# Binding a strand edge and a helical face on the DNA polymerase III epsilon subunit

This site asks a binder to handle two kinds of chemistry at once. An exposed β-strand edge offers backbone hydrogen bonds, while the helix beside it mixes greasy side chains with carboxylates, which are costly to bury without a partner. The target is the DNA polymerase III epsilon subunit from Slashvirus, and the binder is an 83-residue miniprotein. Every structure and binding outcome here comes from computation, not experiment.

Target sequence: MTYSFIDLETTGLIPGADQIIQAALIRTDDDFNIVGEVNFKVKLHRGKQLTPFIQELLKVTKDDLLYGLKEEDAIYMISDLLKDTITVAQFASFDLAFLNQGDPCLKLNLGAFICTKTLNQYHYPDENSSLKPTCERLGIKLDNHHDAYHDIKATIEVLKHHKEQGHEILMNTMMKFPTRELLFVPENATVIDTEGNPIN

Starting binder: MEDFRDLFKSELEALLFIARYFFKNGTKVTAESRREIRKAFKKNNLDVTVKPDDDDDDDDDSFRIIFNPKSGSDDNYVRLPVA

Structure prediction before any mutation:
């Protein structure tokens, strides 16, 4: 059983209106030994611009994206590599929403998934479940937050933490947070509220 | 996969082939497989660079295939552990 950890950076929060601009995937074995990594930029669609906010948040310019992959190729590559693995993301609904935009491979091949934000809130109900606050509380190094590669490295350590604590690892489960919409919910997913009760 | 020199028709196909092969079984890169990858990229005129990664966690065992090197950064890559 192997894990595929993914993170996507985007021009904004709305699939279709916004696009992927950086993607990373780290494959691990069941003991979290790294088997391989992919990291790349995604070129802007014709006429698309980066807001000053996104440029500052992600430390990226349009020139950094000139030689990136086309978004459709990026989606195809990531979705293909997710086959036959457990997909792990900090906020899985977000990443999956961007991958789902035109990917028949995602619909055919998405297996089990783990949302670490859901695990964080479920096992630490009184704490902030976002990646940075969680890493700070747990003593996990988070370099260059909002870089896809470095955010994945931290997410690996977060999942390791939950396993080391003997926490139940909720598979195929997404938590509905009061302030965040679930942009994509796989058909086989359980949606829970912040008290852990199924709501779908 | 000694014959992957003839499999690549685009950079995307080459990167997926490499990732599928090495990721599937945790296969580590050897000096021989590095040479074969380089030969395959040259034969198919793929614009990639193969190199050690000095900028990582001081891990001398890593190996990167950098694609689109004209970007001016080495951020577009597949990285594999070395045997």
């Amino acid at each position: 059983m192997t894990y595929s950890f993914i993170d996507l950076e985007t021009t904004g929060l709305i699939p279709g209106a916004d696009q992927i601009i950086q993607a990373a995937l780290i494959r691990t074995d069941d003991d979290f030994n790294i088997v391989g990594e992919v990291n790349f930029k995604v070129k802007l669609h014709r006429g698309k611009q980066l807001t000053p906010f996104i440029q500052e948040l992600l430390k990226v310019t349009k020139d950094d994206l000139l030689y990136g992959l086309k978004e459709e190729d990026a989606i195809y590559m990531i979705s293909d590599l997710l086959k036959d693995t457990i997909t792990v993301a900090q906020f899985a609904s977000f990443d999956l929403a961007f991958l789902n935009q035109g990917d028949p491979c995602l619909k055919l091949n998405l297996g089990a998934f783990i949302c670490t934000k859901t695990l964080n809130q479920y096992h630490y109900p009184d704490e902030n479940s976002s990646l940075k606050p969680t890493c700070e509380r747990l003593g996990i190094k988070l370099d260059n937050h909002h870089d896809a590669y470095h955010d994945i490295k931290a997410t690996i350590e977060v999942l390791k933490h939950h396993k080391e604590q003997g926490h139940e690892i909720l598979m195929n489960t997404m938590m509905k947070f009061p302030t965040r919409e679930l942009l994509f919910v796989p058909e086989n997913a359980t949606v829970i509220d912040t008290e852990g009760n199924p709501i779908n | 996969m000694e014959d992957f020199r003839d499999l690549f028709k685009s950079e995307l196909e080459a990167l997926l082939f490499i990732a599928r092969y090495f990721f599937k079984n945790g296969t580590k890169v050897t000096a021989e497989s590095r040479r074969e990858i380089r030969k395959a990229f040259k034969k198919n005129n793929l614009d990639v660079t193969v190199k050690p990664d000095d900028d990582d966690d001081d891990d001398d065992d890593s190996f990167r295939i950098i694609f689109n090197p004209k970007s001016g950064s080495d951020d577009n890559y597949v990285r594999l552990p070395v045997a």

The binder's first helix lies against the target's helix around M77, and its third strand pairs with target E37 and N39. Each round changes the incumbent, the best design so far.

## The first helix and the strand edge

In round 1, L12H/P81F leaves the binder an about equally good predicted binder. Histidine at 12 keeps target D73 and trades M77 for L69, while phenylalanine at 81 exchanges target V35 for I34, G36 and E37. Contacts seem to be redistributed without net benefit, and the starting design stays.

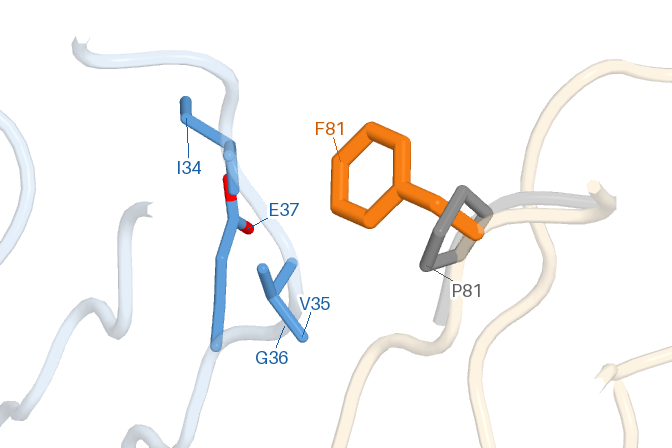
P81F beside target I34, V35, G36 and E37, with the old side chain gray, the new one orange and target residues blue. These views use one predicted model apiece and draw its polar contacts as dashes; the text goes by what most predictions agree on, which may be fewer bonds.

With L12F/A19P in round 2, the binder is predicted to grip better. F12 retains only target D73, and P19 touches target L81 as alanine did. Elsewhere, binder L15 reaches target L69 and binder V78 meets target V38, though other contacts lapse. Proline usually strains a helix, so a reseating of this one is conceivable, but neither new side chain explains the gain directly. Both changes carry forward.

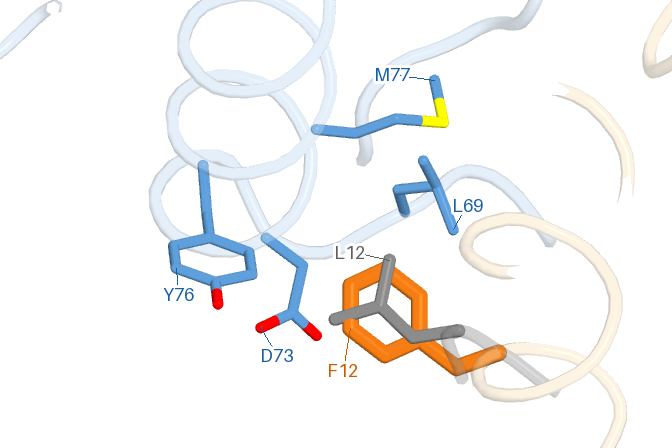
L12F among target L69, D73, Y76 and M77.

When it comes to F12D/R79N in round 3, modelled binding improves. D12 leaves target D73 for L69. N79 keeps the backbone pairing with target E37 but replaces the salt bridge with a neutral hydrogen bond. Meanwhile binder L16 picks up target L69 and D73, and binder P19 adds target V38. That repacking may outweigh the lost ion pair, and this becomes the incumbent.

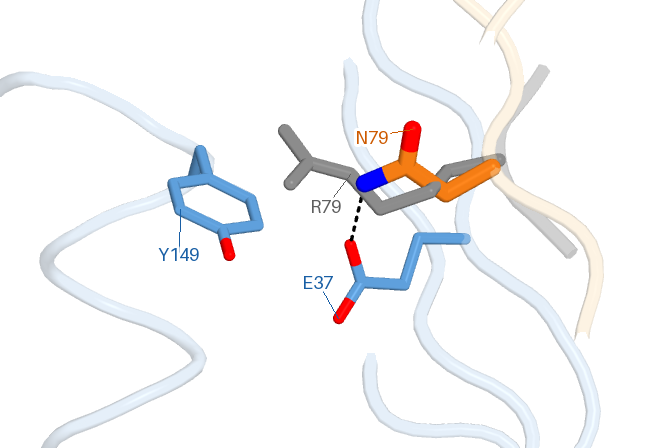
R79N beside target E37 and Y149.

## The helical face and the paired strand

In round 4, L16H/P19A makes for a much weaker predicted binder. Histidine hydrogen-bonds to target D80 but abandons L69 and D73, and alanine loses target V38. Binder D12 now sits close to the like charge of target D73. A new polar bond apparently cannot pay for the disturbed packing, and the incumbent stands.

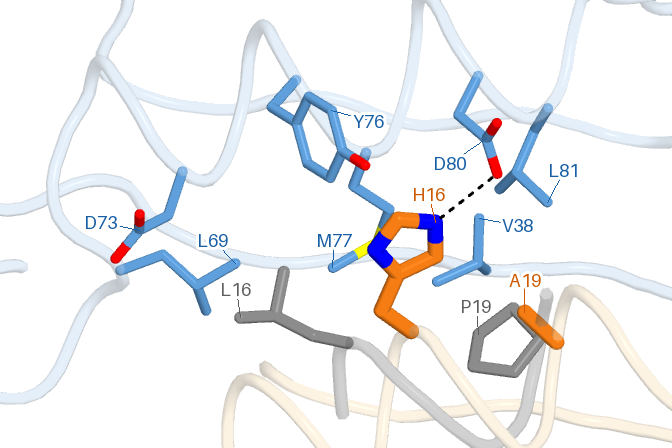
L16H/P19A amid target V38, L69, D73, M77, D80 and L81.

With L15M/N76L in round 5, the computed grip is far worse. Methionine keeps leucine's partners, target F40 and L69. Leucine at 76 still touches F40 but has no amide to bond with the backbone of target K41. The neighbouring backbone bond from binder D75 to target N39 also goes, suggesting that this end of the strand pairing frays.

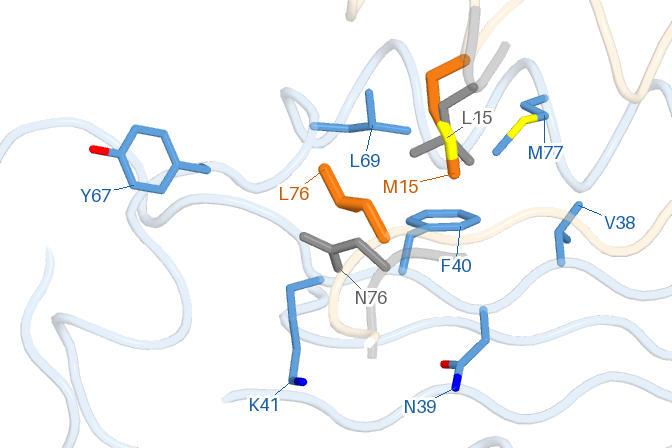
L15M/N76L near target N39, F40, K41 and L69.

For Y77W/N79R in round 6, predicted binding gets better. The larger indole keeps the backbone pairing with target N39 and the contact with Y149, and extends to E37. The restored arginine recovers its salt bridge to target E37 and hydrogen bond to Y149, while binder N76 gains a bond to the backbone of target Y67. Either change could be responsible, and both enter the incumbent.

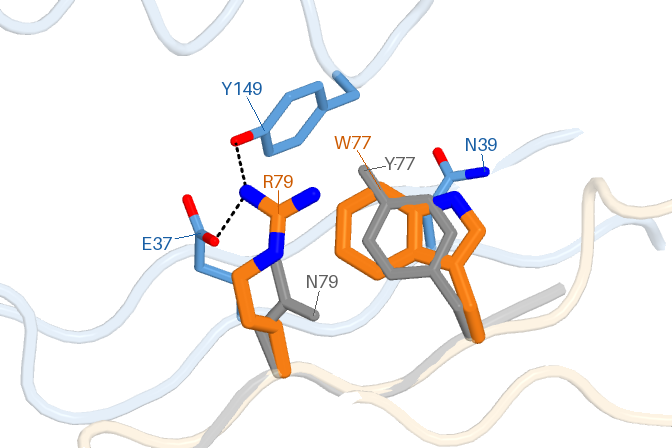
Y77W/N79R against target E37, N39 and Y149.

## The loops and the helix ends

In round 7, A40Y/S71K leaves a far weaker binder in the model. Binder position 40, in the second helix, has no lasting target contact either way, and lysine touches target Y67 as serine did. Binder L16 loses target L69 and binder R20 loses target M77, but the changed residues' own contacts do not say why.

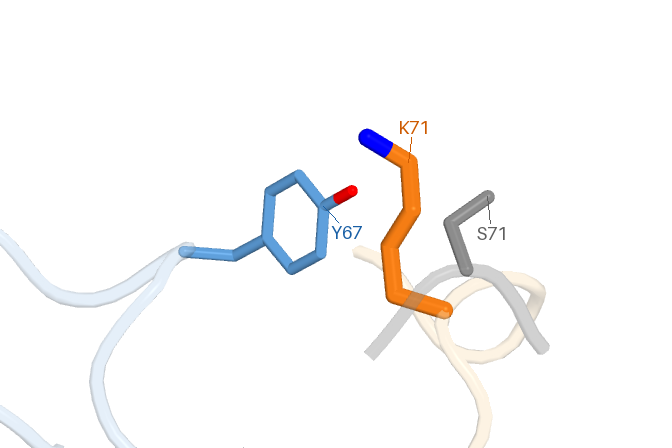
S71K next to target Y67.

With P19D/F23V in round 8, the predicted grip is much worse, and no reliable bound arrangement emerges. In the incumbent, F23 nestles among target L25, R27, G36, E37, V38 and L81, with its backbone bonded to R27. Valine is probably too short to fill that space, and aspartate would put a charge where proline meets hydrophobic target V38 and L81.

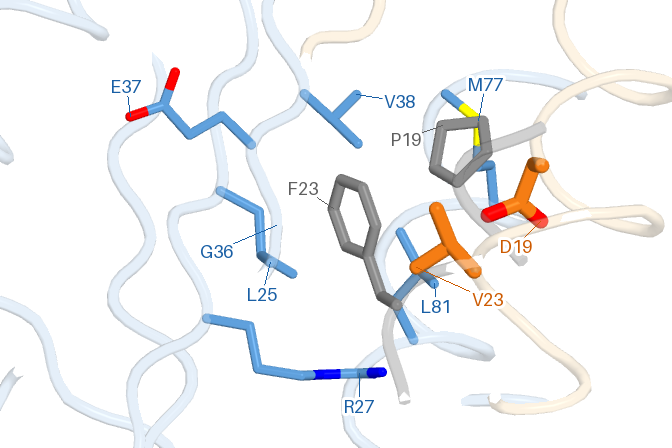
F23V/P19D among target L25, R27, G36, E37, V38, M77 and L81.

As for R20Y/N25M in round 9, computed binding gets worse. Arginine lays its aliphatic stem along target M77 and L81 and forms a salt bridge with D80, whereas tyrosine only grazes D80. Binder N25 merely brushes target T2 and V35, so losing the arginine looks the likelier cause.

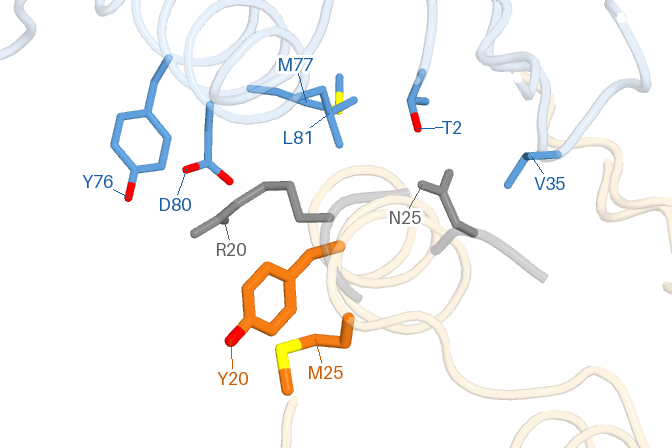
R20Y/N25M with target T2, V35, M77, D80 and L81.

In round 10, D12G/S73M yields a much weaker predicted binder. Methionine finds target D64, where serine had no steady partner. Glycine, however, gives up target L69, and binder L16 slips from target L69 and D73 toward Y76. Glycine's flexibility may loosen the helix.

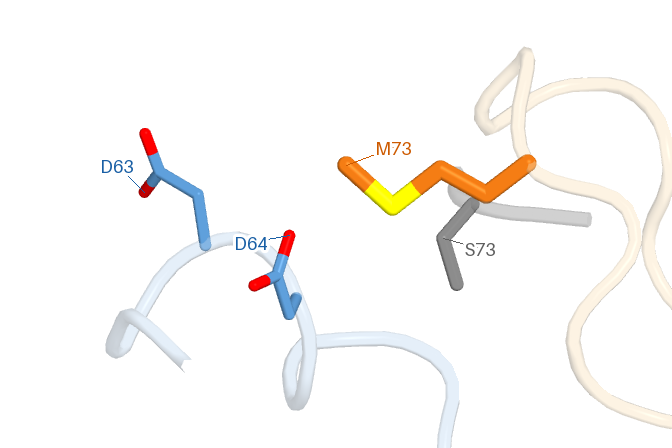
S73M near target D63 and D64.

With F23H/V78L in round 11, the modelled grip is far worse, with no trustworthy placement on the target. Histidine is smaller and more polar than phenylalanine, plausibly a poor match for target L25, V38 and L81. Leucine could also crowd target V38, which binder V78 touches.

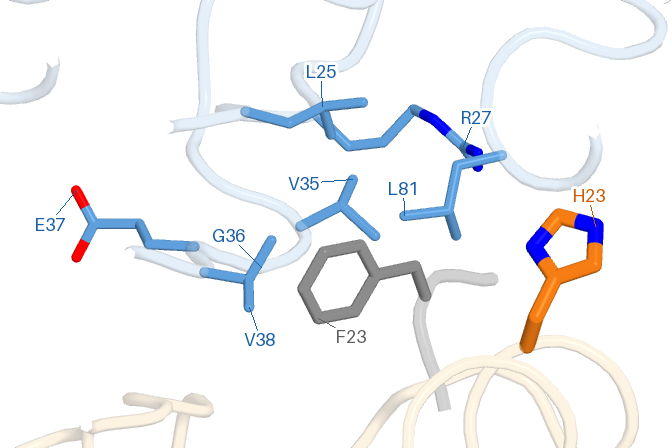
F23H laid onto the incumbent's pose, among target L25, R27, G36, E37, V38 and L81.

When it comes to L15A/F23H in round 12, predicted binding falls sharply, and the docking is again uncertain. Alanine would shorten the side chain that reaches target L69. The shared histidine casts suspicion on position 23, although it is never tested alone.

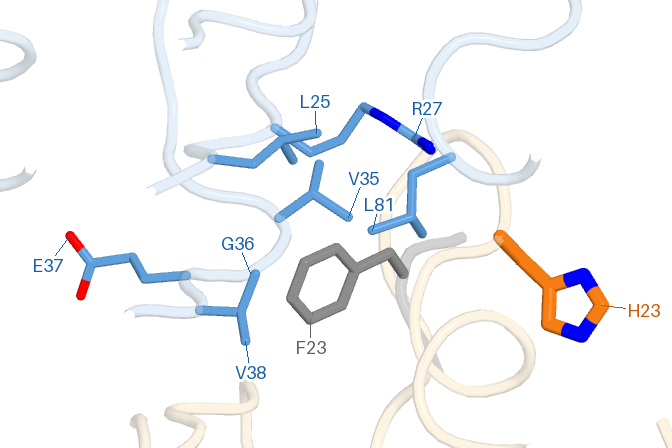
F23H superimposed on the incumbent's pose, with target L25, R27, V35, G36, E37, V38 and L81.

## The acidic patches and their neighbours

In round 13, L16W/R79D leaves the binder far weaker by prediction. Tryptophan shifts from target L69 and D73 to Y76 and D80, much as histidine did, suggesting that rings fit poorly here. D79 keeps the backbone pairing but confronts target E37 with a like charge and loses the bond to Y149.

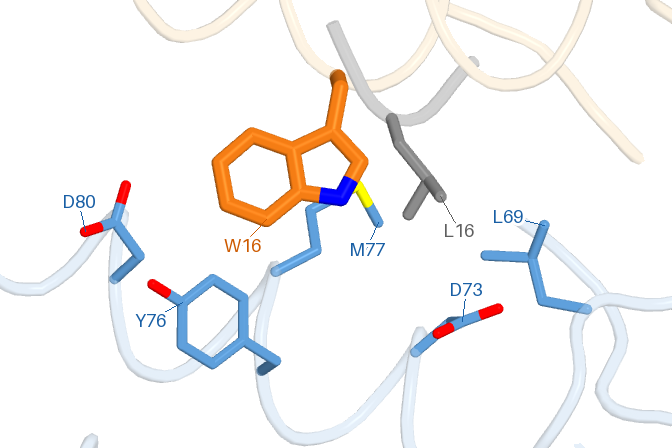
L16W among target L69, D73, Y76, M77 and D80.

With R20Y/N25R in round 14, the expected grip is worse. Tyrosine again forfeits the salt bridge, only skimming target D80 and L81, and R25 finds no stable partner. A new bond from binder K24 to the backbone of target D80 does not compensate. The repeated result implicates R20Y.

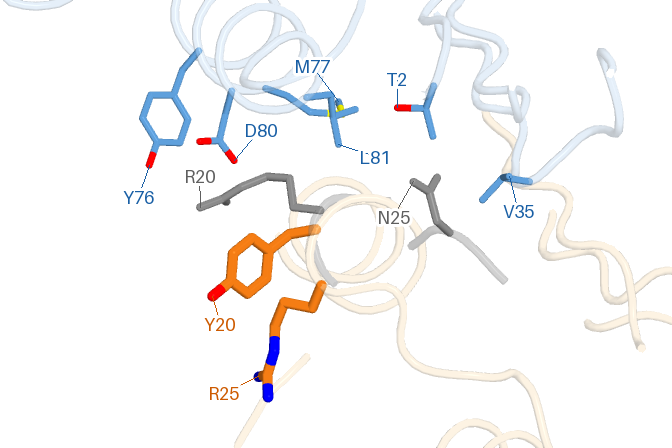
R20Y/N25R with target T2, V35, M77, D80 and L81.

For N68D/W77F in round 15, computed binding gets much worse. Aspartate still touches target Y67, while phenylalanine keeps N39 and Y149 but misses E37. Across the interface, binder D12 and L16 both lose target L69, so the effect seems to spread beyond the changed positions.

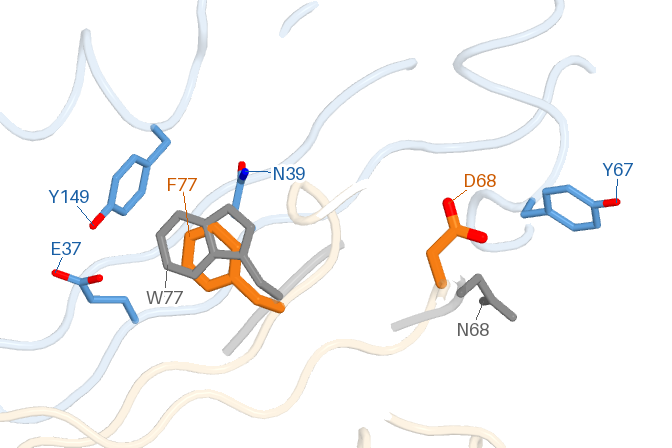
W77F/N68D beside target E37, N39, Y67 and Y149.

## What the target asks of a binder

The best design is the one from round 6, which differs from the start by L12D/A19P/Y77W. It is predicted to bind far better, with a confidently modelled interface.

Its sequence: MEDFRDLFKSEDEALLFIPRYFFKNGTKVTAESRREIRKAFKKNNLDVTVKPDDDDDDDDDSFRIIFNPKSGSDDNWVRLPVA

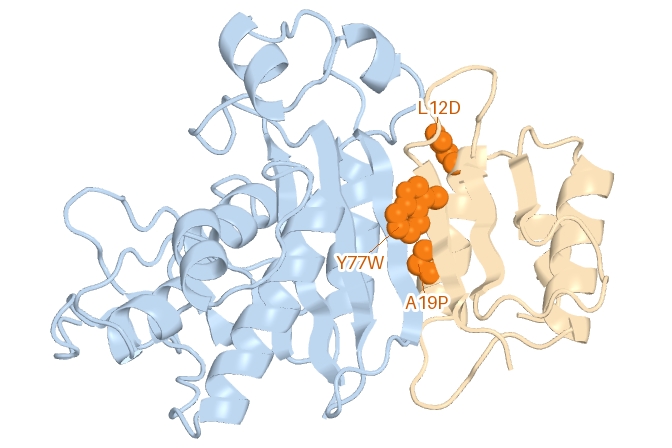
The whole complex, with the target pale blue, the binder pale orange and the side chains that differ from the start as orange spheres.

Because changes came in pairs, preferences at single positions remain inferences. On the helical side, the predictions favor leucines at binder 15 and 16 against target L69, a compact nonpolar residue such as proline at 19, and arginine at 20 facing target D80. They favor phenylalanine at binder 23, in the hollow lined by target L25, V38 and L81. Binder position 12 accepts varied side chains, with aspartate in the best design.

Along the strand, they favor backbone pairing with target E37 and N39, supported by the binder's D75 beside target K41, an amide at 76, a broad aromatic at 77 and valine at 78. Binder position 79 suits a hydrogen-bond donor, either arginine or asparagine.

The predictions argue against glycine at binder 12, rings at 16, tyrosine at 20, smaller or more polar residues at 23, and an acid facing target E37. They also caution against pulling binder L16 off target L69, a loss that accompanies every large setback with an interpretable pose.